# Substitutions in a minibinder against the catabolite repression control protein

A tyrosine projects from a strand of the catabolite repression control protein, within a site that also takes in neighboring strands, loops and helices. A 78-residue minibinder is modelled against this surface. All structures and effects described here are computed rather than measured, each effect resting on an assessment of the predicted interface.

Target sequence: MRIISVNVNGIQAAAERGLLSWLQAQNADVICLQDTRASAFDLDDPSFQLDGYFLYACDAELPEQGGVALYSRLQPKAVISGLGFETADRYGRYLQADFDKVSIATLLLPSGQSGDESLNQKFKFMDDFTHYLSKQRRKRREYIYCGSLYVAHQKMDVKNWRECQQMPGFLAPERAWLDEVFGNLGYADALREVSREGDQFSWWPDSEQAEMLNLGWRFDYQVLTPGLRRFVRNAKLPRQPRFSQHAPLIVDYDWQLSI

Starting binder: MFLAEVALDGDRVRLHRSGRRRPRDYDVRTTRRSEDRWEVSVRRDGREVLRLRVERLSPDGRHVRFFGSGPQSPRLAV

A model of the two together, with the target as the first chain:
Amino acid sequence: MRIISVNVNGIQAAAERGLLSWLQAQNADVICLQDTRASAFDLDDPSFQLDGYFLYACDAELPEQGGVALYSRLQPKAVISGLGFETADRYGRYLQADFDKVSIATLLLPSGQSGDESLNQKFKFMDDFTHYLSKQRRKRREYIYCGSLYVAHQKMDVKNWRECQQMPGFLAPERAWLDEVFGNLGYADALREVSREGDQFSWWPDSEQAEMLNLGWRFDYQVLTPGLRRFVRNAKLPRQPRFSQHAPLIVDYDWQLSI
Amino acid sequence: MFLAEVALDGDRVRLHRSGRRRPRDYDVRTTRRSEDRWEVSVRRDGREVLRLRVERLSPDGRHVRFFGSGPQSPRLAV
Repeated sequence: MRIISVNVNGIQAAAERGLLSWLQAQNADVICLQDTRASAFDLDDPSFQLDGYFLYACDAELPEQGGVALYSRLQPKAVISGLGFETADRYGRYLQADFDKVSIATLLLPSGQSGDESLNQKFKFMDDFTHYLSKQRRKRREYIYCGSLYVAHQKMDVKNWRECQQMPGFLAPERAWLDEVFGNLGYADALREVSREGDQFSWWPDSEQAEMLNLGWRFDYQVLTPGLRRFVRNAKLPRQPRFSQHAPLIVDYDWQLSI
Repeated sequence: MFLAEVALDGDRVRLHRSGRRRPRDYDVRTTRRSEDRWEVSVRRDGREVLRLRVERLSPDGRHVRFFGSGPQSPRLAV
């Protein structure tokens, strides 16, 4: 089973850069997109079609505020839009596809990068989502949460970590939240099941200097229930091709998707 | 092939679809089963091509579950 996740930072711009042709060629089972900045009506355009895929979306109240989408080879048994709390459901932050024994979700956290109000919204989301993730651990299903967490977990997940310790995405409370998710809550980081290497980044600031010097951050994850850890076979964050400020995250699982 | 978003607008179910077929090629009927549950039948040429059950999970209608049933076509999805 191959799952690709990518924050497109506006799906129209990403499509103009060749995203859809590249996705079609990857032959993924499920594709999770974050920050589409488009409504379900806008996604009706043939330029967003992938041959042999079903497409589902969850819109923000205003398109520029978020939006997530999911392409699937198999039609899910059920689709869930939203999480049941305002910090998610107003901003198109979550869509879940239910299969026989696994659920796969596309997820967009608040970036926290637009000042104190944005950061406070991110912390509120983290509290609500921590409670949600704790409840999910009681279920007998496997879950894969794919998307932009906008948190670099460890020092190796930021190129210039010494300079970033007071920046949104590497604050002590944000890192502690991932320590809780991967620690006490028992979730797994799919990339770190198969890679301990440095320079594994998924996001770069919009500057020529950041691009030239590889001043990247790892903001994009596939978060697993513990029963899936042993099935992770490969994970990649290709720097090229690029369709947004985010790299695609490609994870291969030794798992057959079924309905 | 088909984008389908199920949206709630108060007590109404809206079905957004994508694909090469025009909306006039489909007969969409919504039956309310309870306060928070609907059944949607999509028919073409007198044949049901899709049946959905829609559940409102939150009062604001932004948290929704849906289930597809019947003959599923790549040209029409939920």

Each variant is made from, and compared with, the best design so far, called the parent. Residues belong to the binder unless marked as the target's.

## Strand 6 and its flanking loops

H63M replaces a loop histidine that lies against target G82, L83 and G84 and hydrogen-bonds to the backbone of the last. Predicted affinity rises sharply, and this variant becomes the parent. Methionine gives up the hydrogen bond but keeps the packing and reaches target I80, while F2 meets target F54. Broader nonpolar contact probably outweighs the lost bond.

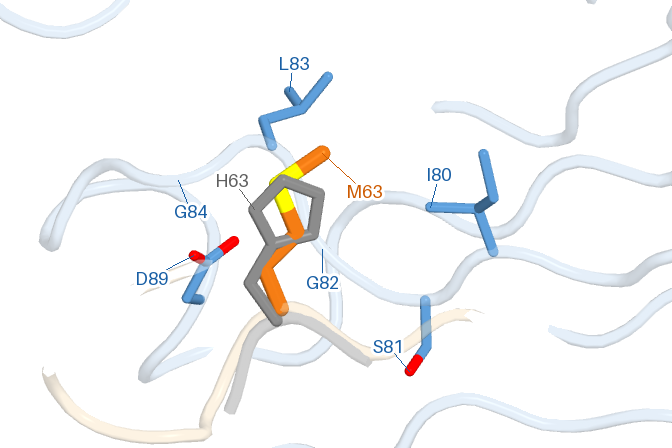
H63M near target I80 and G82 to G84, with the old side chain gray, the new one orange and target residues blue. In every panel, a dashed line is a polar contact in that particular model; only those that persist from model to model count as bonds in the text.

The next variant combines R17L, F66Y and G68P. R17 grazes target D44 from strand 2, F66 rests on target Y56 and V79 from strand 6, and the loop backbone at G68 hydrogen-bonds to target Q75. The combination is computed to be favorable, and all three are carried forward. Existing contacts persist, and proline adds packing against target Q75. It may also stiffen the loop, although its contribution is not isolated.

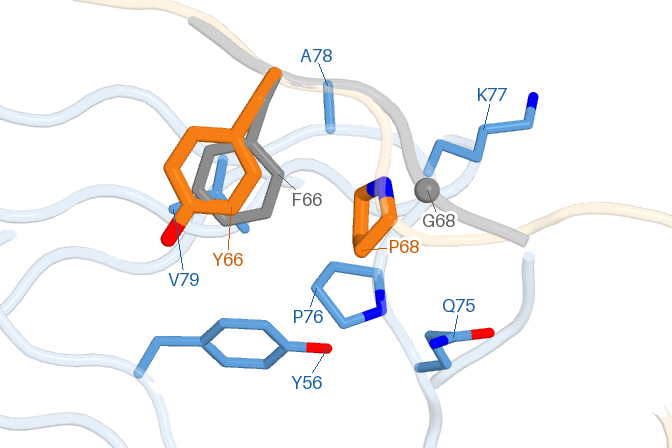
F66Y and G68P with target Y56, Q75 and V79.

P68Y exchanges that proline beside target Q75 for an aromatic residue. It is predicted to be tolerated, without gain, so proline stays. Tyrosine still touches target Q75 and hydrogen-bonds to target Y56 instead. R75 gains target F54 while R65 loses target A78, and these changes may cancel.

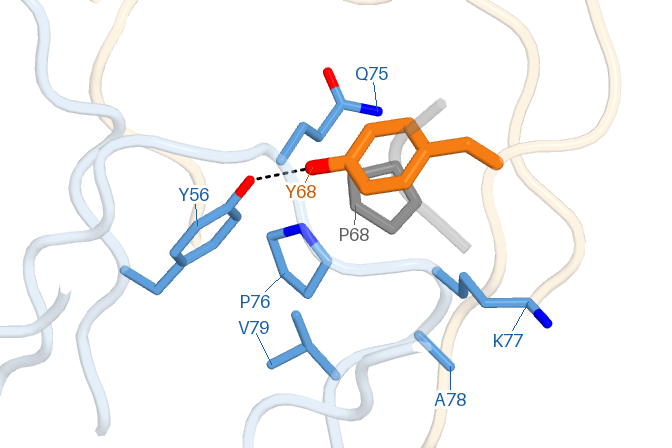
P68Y with target Y56 and Q75 to V79.

Y66E puts an acid in place of the ring covering target Y56 and V79, where the backbone also pairs with the latter. This is predicted to be severely damaging. No reliable binding arrangement emerges, plausibly because a carboxylate is costly to bury against aromatic and aliphatic groups.

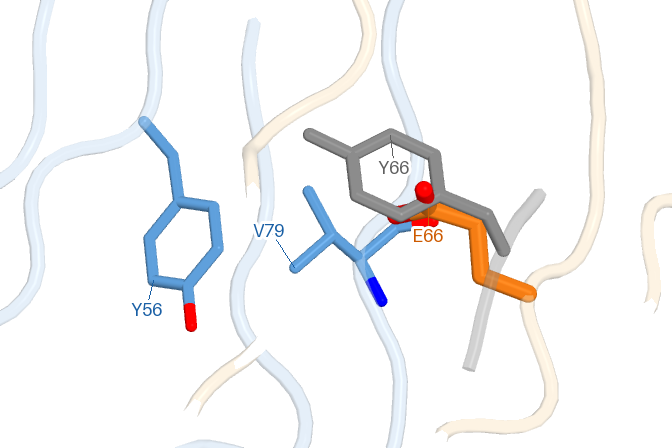
Y66E superimposed on the parent's pose, with target Y56 and V79.

Y66F removes only the hydroxyl from the same ring. Predicted affinity is essentially unchanged, and the parent keeps tyrosine. Phenylalanine makes the same contacts, suggesting that the ring is what matters and that the earlier gain owes more to R17L, G68P or both.

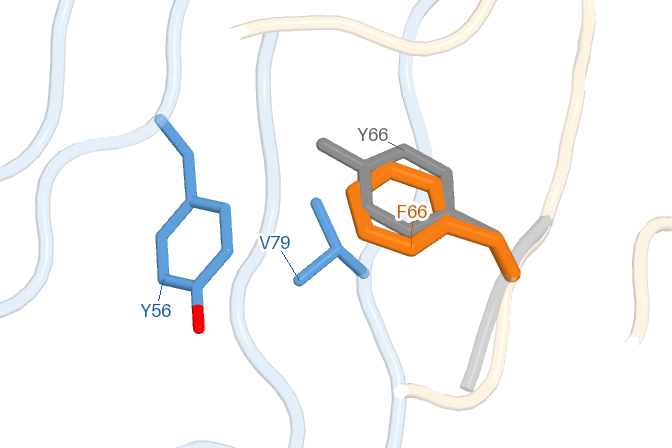
Y66F with target Y56 and V79.

## Strand pairing and the C-terminal tail

A4L, G19E and V64N together alter residues that hydrogen-bond through their backbones: A4 in strand 1 to target A57, loop residue G19 to target D44 and Q49, and V64 in strand 6 to target S81. The variant comes out far behind in the prediction. The binder shifts, and of the three positions only 64 keeps its contact. E5 also loses a hydrogen bond to the backbone of target D59, and M63 leaves target I80. This variant alone cannot apportion the loss.

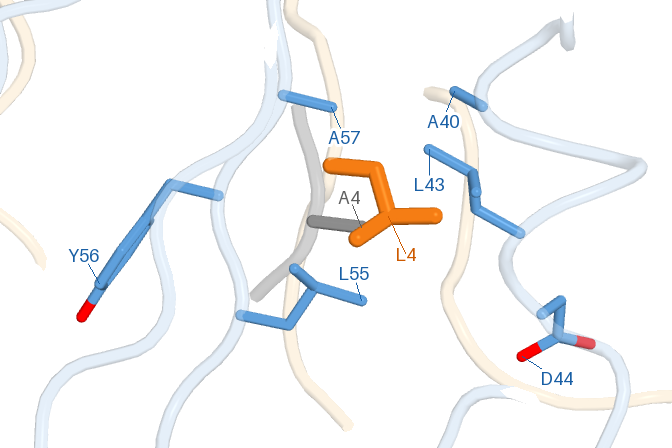
A4L with target A40 and L55 to A57.

V78A shortens the last residue, which has no persistent target contact. The computed effect is neutral, and valine is retained. Alanine is likewise unengaged, as expected away from the interface.

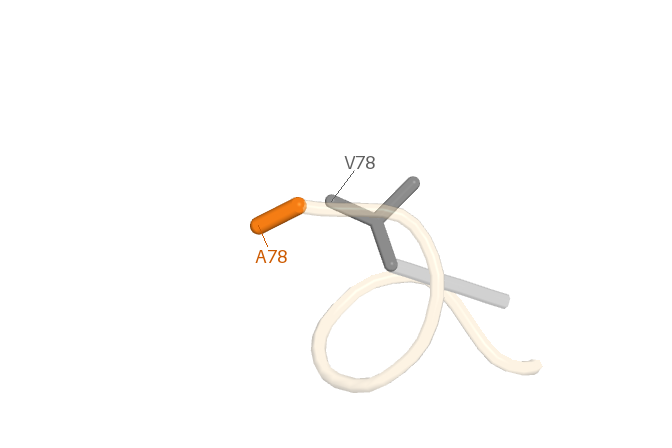
V78A, with no target residue near enough to draw.

V6N places an amide in strand 1, where valine only brushes target S81. It is predicted to destabilize the complex greatly, leaving no well-defined docking. So slight a contact does not explain this, but asparagine may support the strand less well than a β-branched residue.

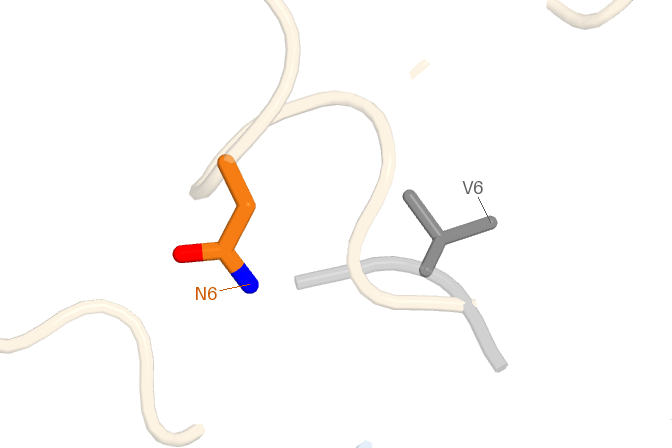
V6N superimposed on the parent's pose, with no target residue near enough to draw.

L76F enlarges a tail residue that makes no lasting contact with the target. The variant comes out level in the prediction and is not adopted. The ring finds no partner either.

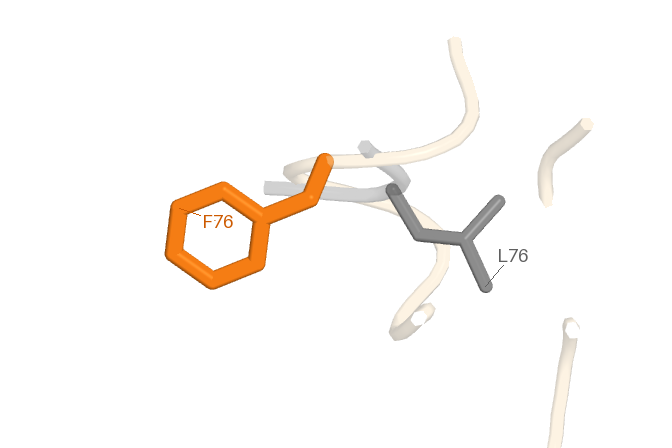
L76F, with no target residue near enough to draw.

## The loop before strand 6

M63E introduces a charge where methionine spans target I80 and G82 to G84. Predicted affinity falls. Glutamate keeps the loop contacts but misses target I80, and R65 loses target A78, although F2 gains target Q49. Like the comparison with histidine, this points to the value of nonpolar reach toward target I80.

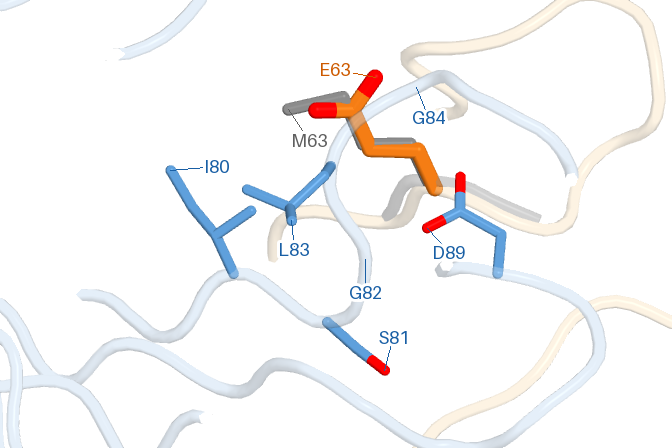
M63E with target I80, G82 to G84 and D89.

R62D reverses the charge of an arginine that forms a salt bridge with target E61 and lies along target D89 and R90, despite the latter's positive charge. The substitution is computed to be strongly unfavorable. Aspartate touches only target D89, and the likely costs are the lost bridge and an acid placed among acids.

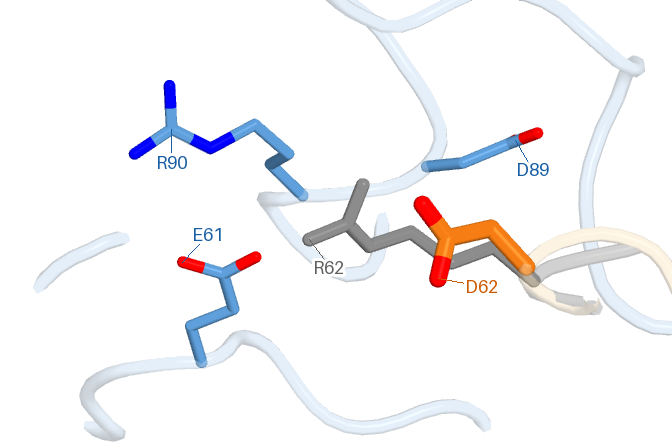
R62D with target E61, D89 and R90.

L57F replaces a loop leucine that leans on target I80. The variant comes out behind in the prediction. Phenylalanine holds that contact, but R65 parts from target A78, so the bulkier ring may disturb nearby packing.

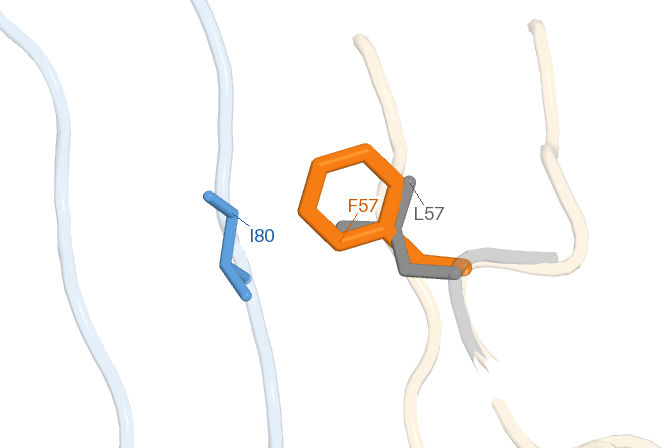
L57F with target I80.

## Contacts with the target's helices and strands

G19Y adds a large side chain where the loop backbone hydrogen-bonds to target D44 and Q49. It is predicted to be tolerated, and the parent stands. Tyrosine merely skims target D44, and A4 loses its pairing with target A57. New packing of L3 against target A40, L43 and L55 may compensate.

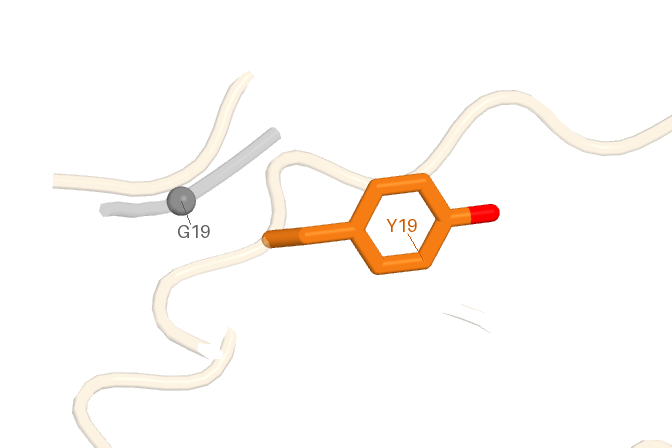
G19Y with the parent superimposed on the variant's pose and no target residue near enough to draw.

V64S puts a small polar residue at the position whose backbone pairs with target S81. The change is predicted to be damaging. Pairing survives, but E5 loses its bond to target D59 and M63 its contact with target I80. The variant containing V64N shows the same losses, suggesting that valine helps hold this strand in position.

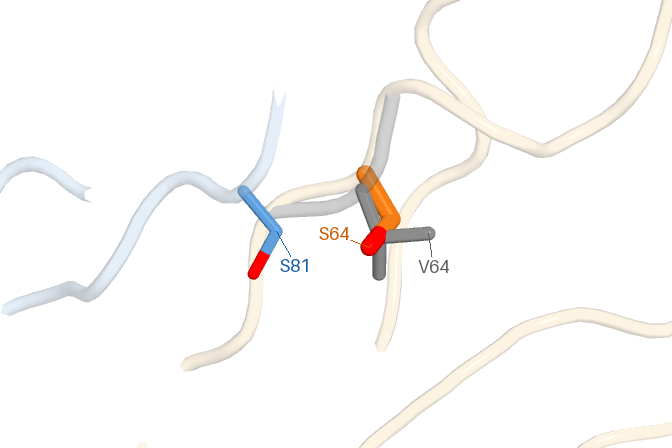
V64S with target S81.

F2W, R62N and S69H arrive together. In the parent, F2 in strand 1 lightly touches target L55, R62 bridges to target E61, and loop residue S69 grazes target Q75. Predicted affinity falls. W2 meets target F54, H69 packs and hydrogen-bonds with target K77, and P68 gains target A78 and V79, but N62 retains only target D89. The missing salt bridge is a plausible cause, given R62D, though the three effects are not separated.

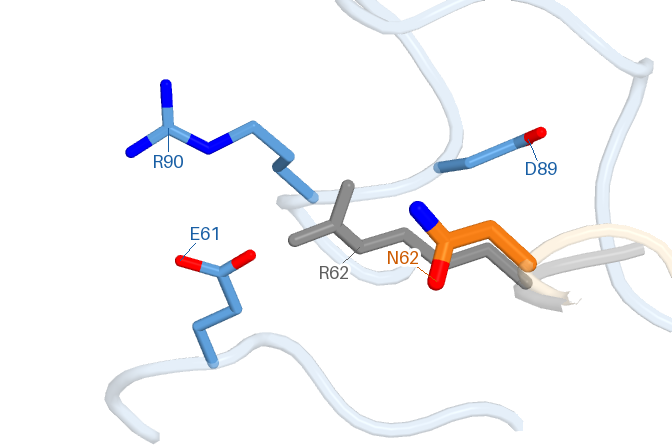
R62N with target E61, D89 and R90.

R65M removes the charge from a strand 6 residue lying across target A78 and I80. It is computed to be highly unfavorable, and the binder can no longer be placed with confidence. Packing alone does not explain this, since methionine is also long and flexible; arginine's polar end may matter.

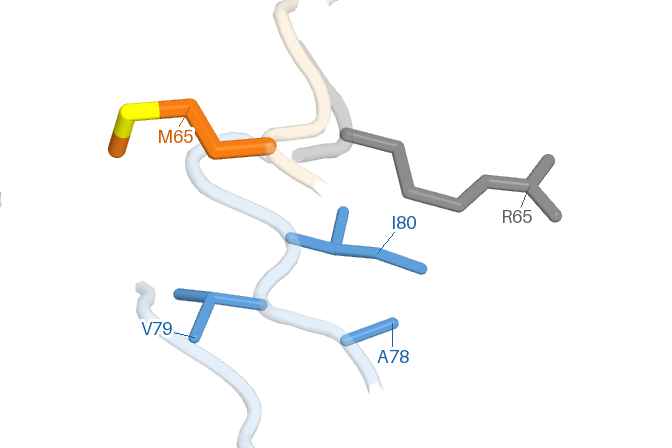
R65M superimposed on the parent's pose, with target A78, V79 and I80.

R21F, M63F and Y66M jointly change a loop arginine just touching target D45 and P46, the methionine on target I80 and G82 to G84, and the ring on target Y56 and V79. The set is predicted to destabilize the complex severely, with no dependable docking. Losing the ring at 66 would be consistent with Y66E, but either new phenylalanine could also contribute.

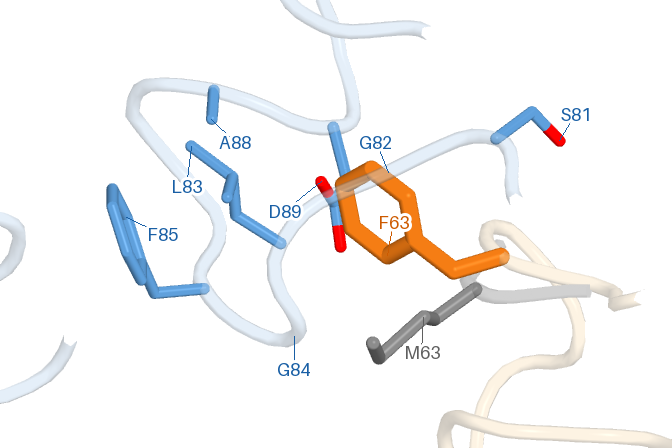
M63F superimposed on the parent's pose, with target S81 to F85, A88 and D89.

A4L alone enlarges the strand 1 alanine whose backbone pairs with target A57. It is predicted to be advantageous and is kept. The backbone now pairs with target L55 and the side chain rests on target Y56, which apparently outweighs a new approach of D60 to like-charged target D89. The earlier loss with A4L therefore probably stems from G19E, V64N or the combination.

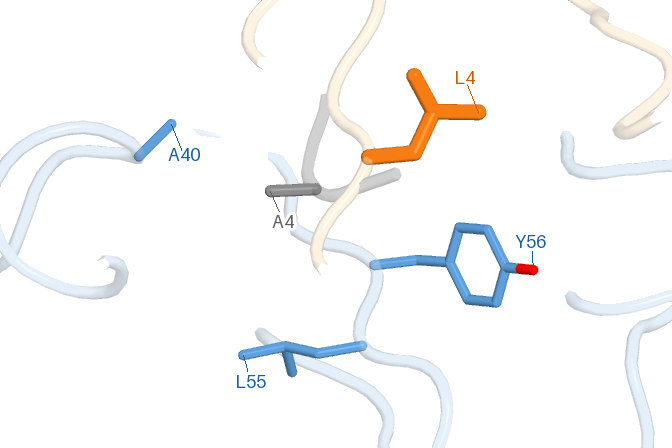
A4L with target A40, L55 and Y56.

## The whole interface

The best design carries A4L, R17L, H63M, F66Y and G68P. It comes out far ahead of the start in the prediction, with a confidently modelled interface.

Final binder: MFLLEVALDGDRVRLHLSGRRRPRDYDVRTTRRSEDRWEVSVRRDGREVLRLRVERLSPDGRMVRYFPSGPQSPRLAV

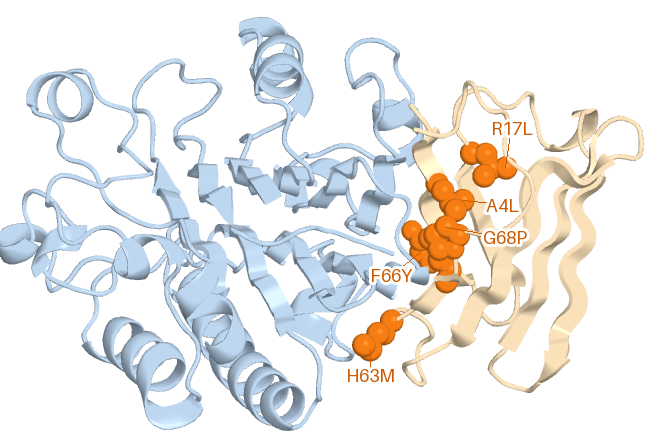
The final complex, with the target pale blue, the binder pale orange and side chains that differ from the start as orange spheres.

The predictions favor a binder that pairs backbones with two target segments: positions 2 and 4 with target Y53 and L55, and positions 64 and 66 with target S81 and V79. Around target Y56, they favor leucine at 4 and an aromatic ring at 66, with proline or tyrosine at 68. Around target I80, they favor leucine at 57, methionine at 63 and arginine at 65. Arginine at 62 supplies the salt bridge to target E61, while valines at 6 and 64 appear to support the strands.

Positions 19, 76 and 78 accept the single substitutions tried, without predicted benefit. The predictions argue against acids at 62, 63 or 66, small polar residues at 6 or 64, phenylalanine at 57 and methionine at 65.